Interviewer: This site mixes acidic side chains, exposed methionines and backbone groups across helices and loops, so a binder has to accommodate charged, greasy and polar patches side by side. The target is a UPF0058 family protein from Natrinema halophilum, and the binder is a nanobody.

Target sequence: MRKQALVHIHALISEIRAFIMERESVPMGAFATYDQIGILPTEIHYNKRKHKESIFTLLEDILMSLERLSTRNLIR

Starting nanobody: QVQLQESGGGLVQAGGSLRLSCAASGNISSINVMGWYRQAPGKEREFVAGINKNGTSFADSVKGRFTISRDNAKNTVYLQMNSLKPEDTAVYYCAATDLHMQFRYWGQGTQVTVSS

Co-folded model of the target and the binder:
Amino acid sequence: MRKQALVHIHALISEIRAFIMERESVPMGAFATYDQIGILPTEIHYNKRKHKESIFTLLEDILMSLERLSTRNLIR
Amino acid sequence: QVQLQESGGGLVQAGGSLRLSCAASGNISSINVMGWYRQAPGKEREFVAGINKNGTSFADSVKGRFTISRDNAKNTVYLQMNSLKPEDTAVYYCAATDLHMQFRYWGQGTQVTVSS
């Protein structure tokens, strides 16, 4: 995959994070693993491997957050 | 545009404490998360702590020793660093991440040196 495409995917996934943090009040600590990498989509000086690692880590944190939200909703 | 100004760094003996401050100015309504990163010589920058309206987050290496707080009226974030170790020696950078989690603003950094 070309670096430009990875950067766009990274930016899209970051919008999803912003959305669930705001709308569902997901705690900031849910993204600690991604935040430890510390790479954001606009930091294009990082290579493809760093952006790819960031994307998969962010996806993992999002999926775990959504699973917790789904469990709360099922109990209700 | 957002400007960040750090203060409170210095030299401290191991086991000691320091309090860092970061004042934000400019288009502060565009900020979601404020926090701290650090970079030791010859090492990559690493996350330390962050805070937004939904709570706080910490790196594993500082959990239980550092706390973070925010004064919304002053748009200022504080990092209280306790039980400092020589491994905490680094330049500490205040950081602010935008509403869309796309972009980060950086301060100029403040040196923290922990001697044994």
């Amino acid at each position: 995959m070309r670096k430009q495409a990875l950067v766009h995917i990274h930016a899209l996934i970051s919008e999803i994070r912003a959305f669930i943090m705001e709308r569902e009040s997901v705690p900031m600590g849910a993204f600690a693993t991604y935040d430890q990498i510390g790479i954001l989509p606009t930091e294009i000086h990082y290579n493809k491997r760093k952006h790819k690692e960031s994307i998969f880590t962010l996806l993992e944190d999002i999926l775990m957050s959504l699973e917790r939200l789904s469990t709360r909703n099922l109990i209700r | 545009q957002v400007q960040l100004q750090e203060s409170g760094g210095g030299l401290v003996q191991a086991g000691g404490s320091l309090r860092l401050s970061c004042a934000a100015s400019g288009n502060i309504s565009s900020i979601n998360v404020m926090g701290w990163y650090r970079q030791a010589p010859g090492k990559e920058r690493e996350f330390v702590a962050g805070i937004n309206k939904n709570g706080t987050s910490f790196a594993d290496s500082v959990k239980g020793r550092f706390t973070i707080s925010r004064d919304n009226a002053k748009n200022t974030v504080y990092l209280q660093m306790n039980s400092l170790k020589p491994e905490d020696t680094a330049v500490y950078y205040c950081a602010a991440t935008d509403l869309h989690m796309q972009f980060r603003y950086w301060g100029q950094g403040t040196q923290v040196t922990v001697s044994s």

Numbering runs sequentially along each chain, without an antibody scheme. How do the two meet?

Designer: All the structures here are computed, and every verdict on binding comes from assessing those models, with nothing measured. The nanobody's CDR1 and CDR2 loops gather around target Met28. CDR3 spans the target helix carrying Glu15 and the loop carrying Thr42 and Glu43, and framework residues add further contacts. This design is the current lead until something outranks it.

Interviewer: What does Q102R do in CDR3?

Designer: It ranks lower than the starting design. Binder Gln102 rests against target Ala11 and hydrogen-bonds to its backbone, while its own backbone bonds to target Thr42. Arginine keeps the Thr42 bonds, reaches target Pro41 and forms a salt bridge with Glu15, but loses the Ala11 hydrogen bond. That bond may be worth more than the new charge pair.

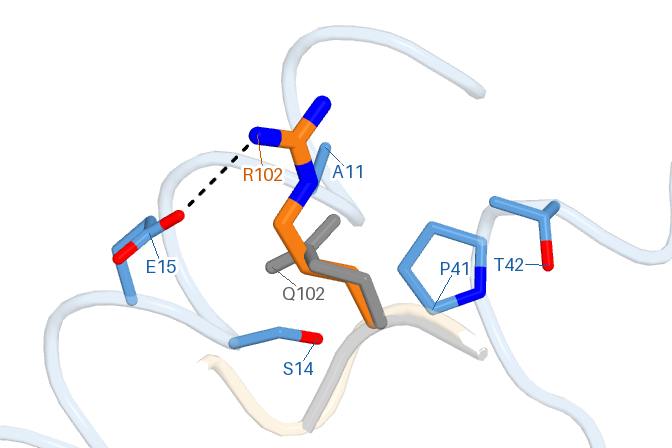
Q102R beside target Ala11, Glu15 and Thr42, with the old side chain gray, the new one orange and target residues blue. Only one of the repeated predictions is pictured each time, with dashes for its possible hydrogen bonds; the discussion ignores those that don't recur across predictions.

Interviewer: And Q102N, which keeps the amide?

Designer: That is predicted to destabilize the complex greatly, and no reliable binding arrangement emerges. Asparagine is one carbon shorter than glutamine, so it plausibly cannot reach target Ala11 while the binder's backbone stays paired with target Thr42.

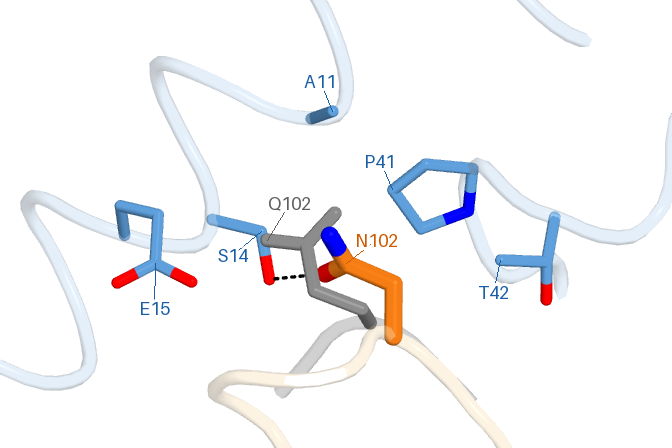
Q102N near target Ala11, Pro41 and Thr42.

Interviewer: What about A59T in CDR2?

Designer: It ranks about the same, so the current lead stays. Alanine and threonine both only graze target Gln36. Elsewhere, binder Arg45 loses its hydrogen bond to the target's Gly38 backbone and its salt bridge with Glu43, at no evident net cost.

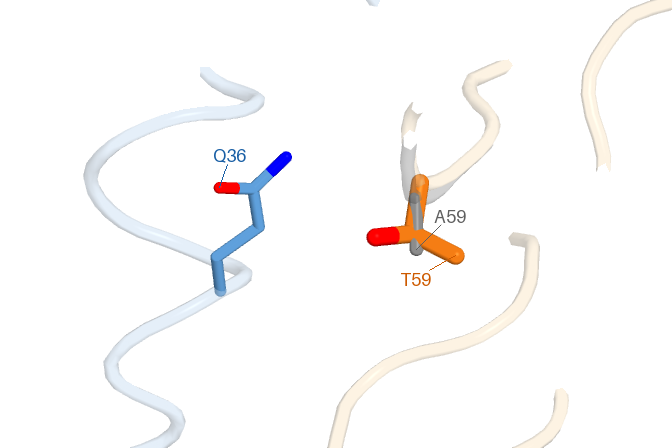
A59T next to target Gln36.

Interviewer: How does H100R fare in CDR3?

Designer: It is predicted to stabilize the complex and becomes the current lead. Binder His100 lies against target Glu15 and hydrogen-bonds to it. Arginine keeps the close contact and makes a salt bridge. Histidine is mostly uncharged near neutral pH, so a dependable positive charge probably suits this carboxylate better.

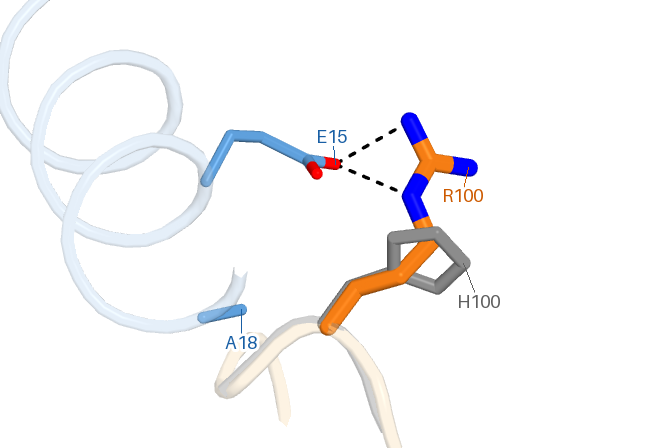
H100R with target Glu15 and Ala18.

Interviewer: With Arg100 carried forward, what comes of V33A+R104L, in CDR1 and CDR3?

Designer: The pair ranks far lower, with no dependable placement on the target. In the current lead, binder Val33 touches target Met28, while binder Arg104 bonds to the target's Gly38 backbone, leans on Leu40 and pairs with Glu43. Alanine offers less nonpolar surface and leucine cannot make either polar link, so both changes could contribute.

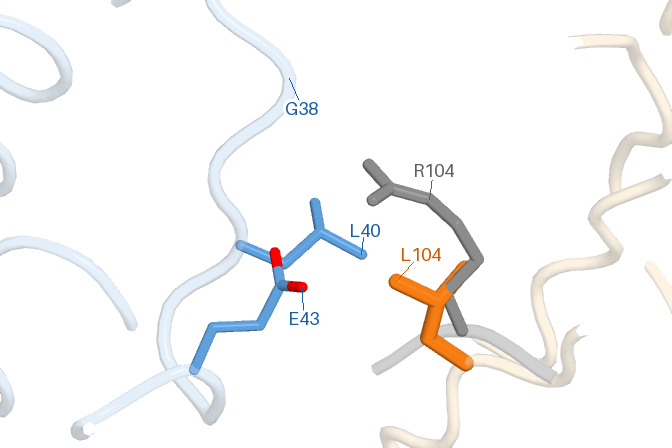
R104L overlaid on the earlier design's pose, with target Gly38, Leu40 and Glu43.

Interviewer: And S57D+R104I, in CDR2 and CDR3?

Designer: A large destabilization is predicted, and the binding geometry is uncertain. Isoleucine cannot replace arginine's salt bridge to target Glu43. Aspartate, meanwhile, puts a charge where binder Ser57 meets the nonpolar target Met28. This trial cannot separate those possible costs.

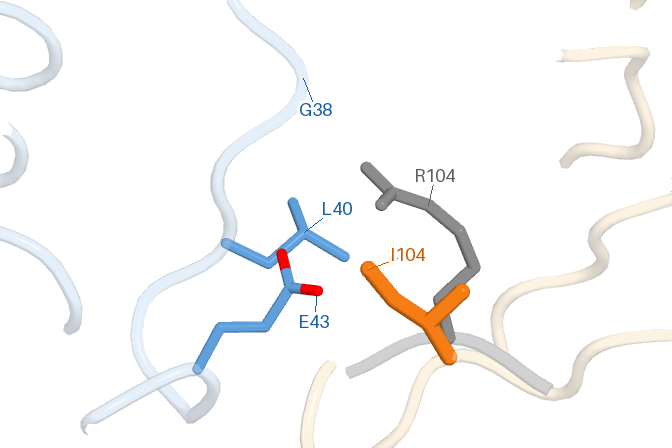
R104I superimposed on the earlier design's pose, near target Gly38, Leu40 and Glu43.

Interviewer: What happens with the CDR2 neighbours G50D+I51L?

Designer: They rank far below the current lead. Binder Gly50 and Ile51 only brush target Met28, and the variant has no trustworthy docked structure. Aspartate might be crowded where glycine fits, or leucine might shift the loop's support, but the contacts do not settle it.

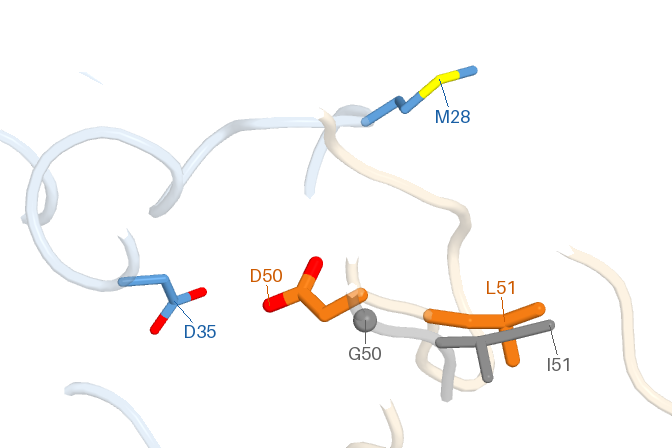
G50D+I51L with target Met28 and Asp35.

Interviewer: How about N32T+R104E, in CDR1 and CDR3?

Designer: This is predicted to destabilize the complex severely, leaving its arrangement unresolved. Binder Asn32 has only marginal contact with target Met21. Glutamate at binder position 104 reverses the charge facing target Glu43, so repulsion is a reasonable suspect, though N32T may share the blame.

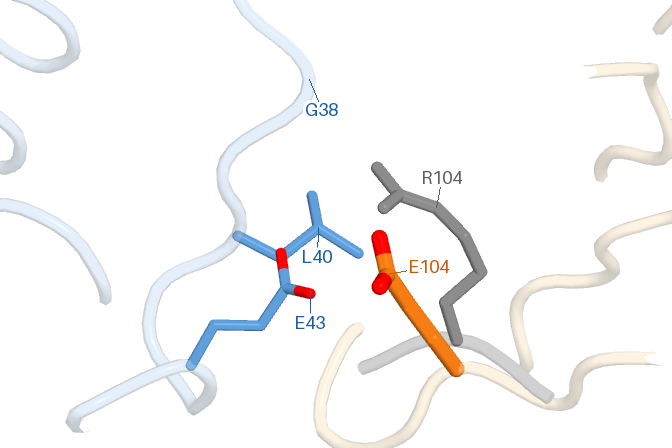
R104E laid onto the earlier design's pose, beside target Gly38, Leu40 and Glu43.

Interviewer: What does T97N do near the start of CDR3?

Designer: It ranks much lower. Threonine and asparagine each just skim target Leu40, and elsewhere binder Arg45 loses a hydrogen bond to target Tyr46. Those contacts hardly explain so large a drop. Binder Thr97 may help shape its own loop.

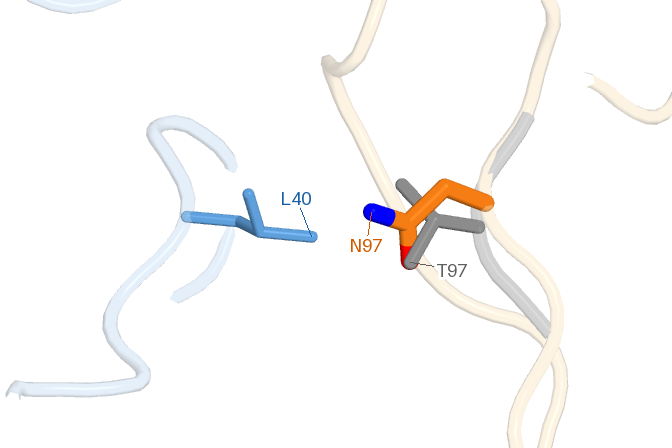
T97N near target Leu40.

Interviewer: And G50Y+R100K, in CDR2 and CDR3?

Designer: The combination is predicted to destabilize the complex strongly. Binder Lys100 retains the salt bridge to target Glu15, and Tyr50 presses against target Met28 and Asp35, where glycine makes little contact. The ring may crowd the interface, or lysine may substitute poorly for arginine. Either way, added contact does not guarantee a better design.

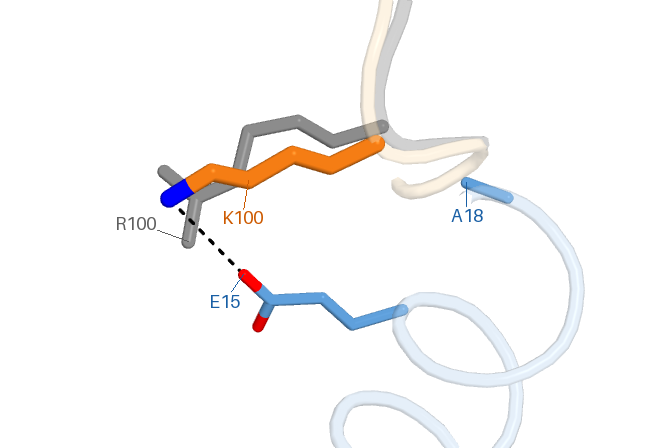
R100K beside target Glu15 and Ala18.

Interviewer: What about S57Y alone, in CDR2?

Designer: It ranks far lower. Binder Ser57 touches target Met28, whereas tyrosine also covers Gly29, Ala32 and Asp35, hydrogen-bonding to the last. However, binder Arg45 loses its hydrogen bonds to target Gly38 and Tyr46, and binder Asn54 loses contact with target Ser25. I infer that fitting the ring shifts the nanobody at the expense of contacts elsewhere.

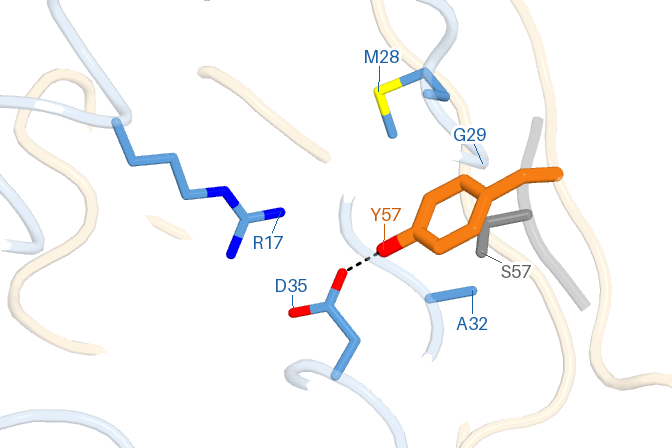
S57Y among target Met28, Gly29, Ala32 and Asp35.

Interviewer: Where does N54Y+T97I, in CDR2 and CDR3, land?

Designer: It ranks far beneath the current lead and cannot be placed reliably. Binder Asn54 hydrogen-bonds to the target's Met21 backbone and sits against Ser25, a geometry tyrosine is unlikely to reproduce. Isoleucine also removes the hydroxyl of binder Thr97, so the cause is ambiguous.

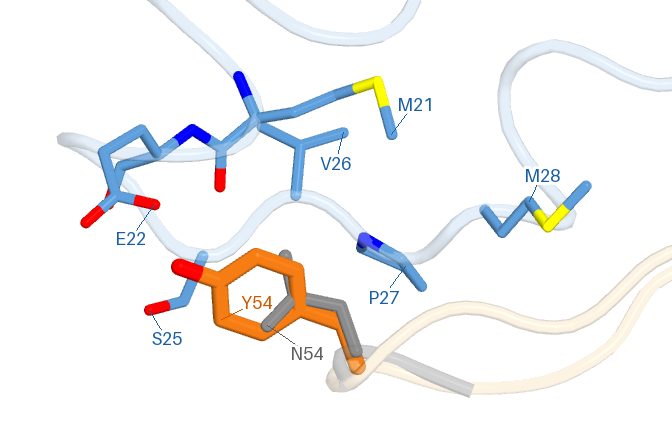
N54Y overlaid on the earlier design's pose, with target Met21, Ser25 and Val26.

Interviewer: What follows from G55W+Q102V in those same loops?

Designer: The complex is predicted to be greatly destabilized, with no clear binding mode. Valine's side chain cannot make glutamine's hydrogen bond to target Ala11. Binder Gly55 scarcely meets target Met28, but replacing it with bulky tryptophan could strain the CDR2 turn. Neither effect is isolated.

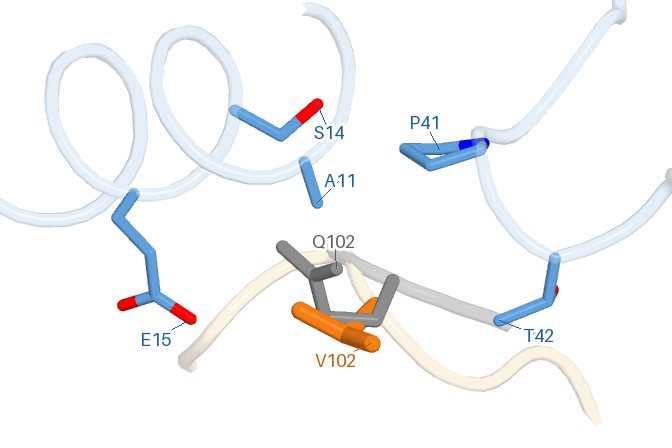
Q102V near target Ala11, Pro41 and Thr42.

Interviewer: And N54M+T56V, both in CDR2?

Designer: That variant ranks much lower. Methionine keeps the contact with target Ser25 but loses asparagine's bond to the Met21 backbone. Binder Thr56 lightly touches target Met28 and Gly29, and valine grazes only Gly29. The missing hydrogen bond is a plausible cause, although T56V could matter too.

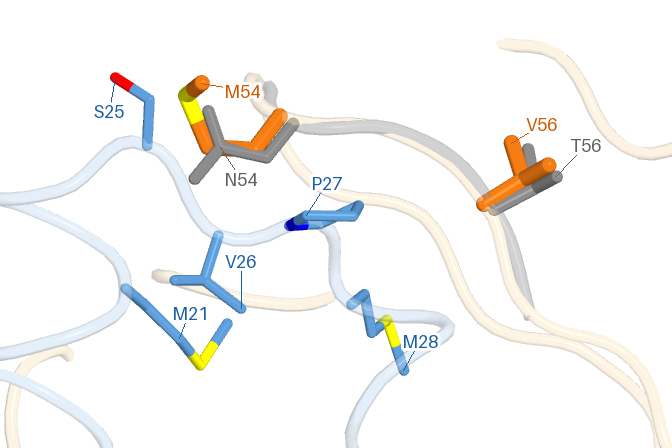
N54M+T56V with target Met21, Ser25 and Met28.

Interviewer: What does T97I do by itself?

Designer: It is predicted to destabilize the complex sharply. Threonine's faint contact with target Leu40 explains little, and the variant's contacts are too uncertain to read. Since this change is enough for a large drop, the earlier pairing tells us little about N54Y.

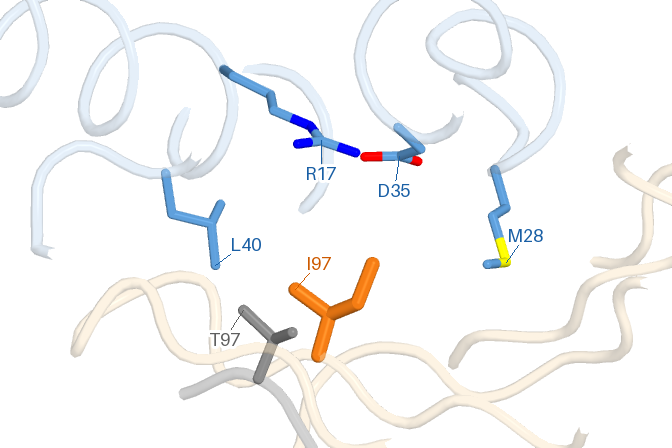
T97I with target Arg17, Met28, Asp35 and Leu40.

Interviewer: How does N52Y+S57M fare in CDR2?

Designer: It ranks far lower, without a credible docked arrangement. Binder Asn52 and Ser57 both lie against target Met28. Larger, greasier side chains might seem a natural match for methionine, but there may be too little room for one or both.

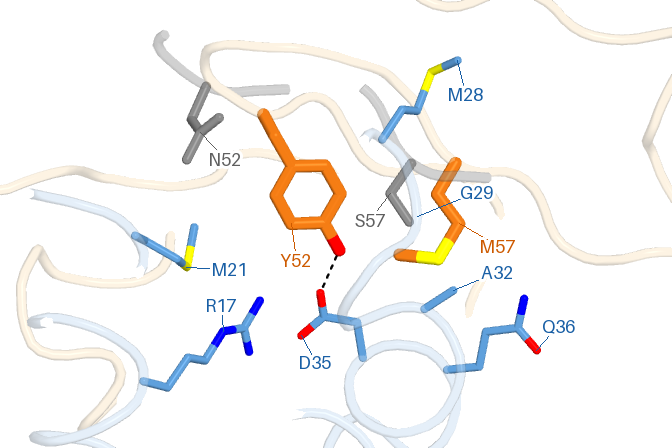
N52Y+S57M near target Met21, Met28, Ala32 and Asp35.

Interviewer: What about V33I+A59G, in CDR1 and CDR2?

Designer: This pair ranks higher and joins Arg100 in the current lead. Binder Ile33 keeps valine's contact with target Met28 and also reaches Met21, while Gly59 gives up alanine's slight touch on target Gln36. Elsewhere, binder Tyr37 meets target Gly38, binder Asn54 gains a hydrogen bond to the target's Val26 backbone, and binder Met101 reaches target Ser14. Isoleucine's extra carbon may fill space between the methionines, but glycine could also help the nanobody settle, so the credit belongs to the pair.

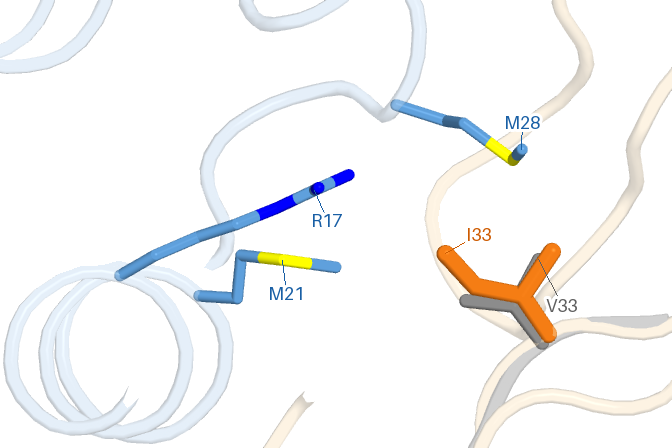
V33I beside target Arg17, Met21 and Met28.

Interviewer: On that background, what does M101W do in CDR3?

Designer: It is predicted to destabilize the complex greatly. Binder Met101 lies along target Ser14, Arg17, Ala18 and Met21, and tryptophan keeps all but Ser14. Binder Tyr37 also loses target Gly38, and binder Arg104 loses its salt bridge with target Glu43. A flexible chain probably follows this helix better than a broad, rigid ring.

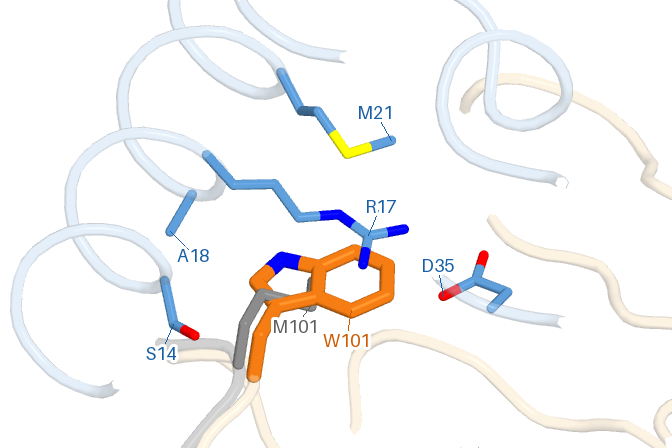
M101W with target Ser14, Arg17, Ala18 and Met21.

Interviewer: And T97V, in the same loop?

Designer: It ranks far lower, and its position on the target is unresolved. Valine nearly matches threonine's shape but has a methyl in place of the hydroxyl. With asparagine and isoleucine also faring badly, I suspect that this precisely placed hydroxyl supports CDR3, since the glancing contact with target Leu40 offers no explanation.

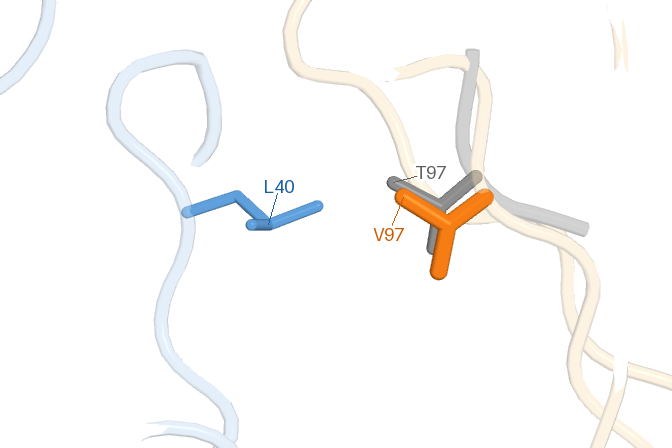
T97V next to target Leu40.

Interviewer: Which design comes out best overall?

Designer: The one carrying V33I+A59G+H100R. It ranks far higher than the start, and its predicted interface is moderately confident.

Final nanobody: QVQLQESGGGLVQAGGSLRLSCAASGNISSINIMGWYRQAPGKEREFVAGINKNGTSFGDSVKGRFTISRDNAKNTVYLQMNSLKPEDTAVYYCAATDLRMQFRYWGQGTQVTVSS

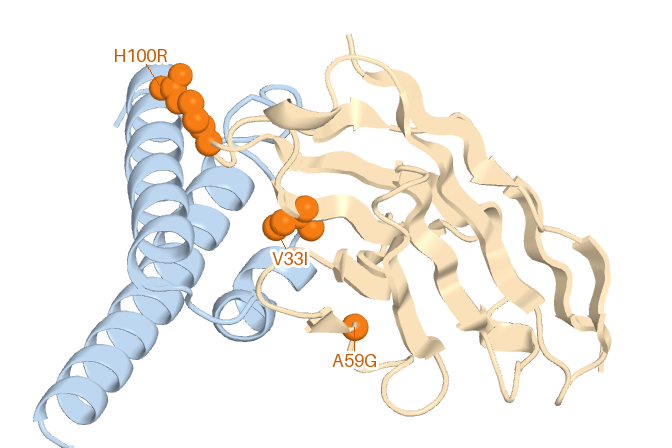
The whole final complex, with the target pale blue, the binder pale orange and side chains that differ from the start as orange spheres.

Interviewer: So what does this target want from a binder?

Designer: In CDR3, the predictions favor Arg100 facing target Glu15, flexible Met101 along the helix, and Gln102 with an amide long enough to reach the target's Ala11 backbone. Binder Phe103 rests on target Thr42, and Arg104 pairs with target Glu43. That arginine looks worth keeping, though its replacements all come with a second change.

Around target Met21 and Met28, they favor modest side chains on the binder: nonpolar Ile33, introduced together with Gly59, compact Asn52 and Ser57, and Asn54 for bonds to the target backbone. Binder Lys53 and Glu44 complement the charges of target Glu22 and Lys50, while the framework aromatics Tyr37 and Phe47 cover the target's stretch from Asp35 to Gly38.

The predictions disfavor replacing binder Thr97, despite its slight contact, and placing large rings at binder positions 57 and 101. More generally, they argue against gaining new contacts at the cost of existing hydrogen bonds to the target's backbone.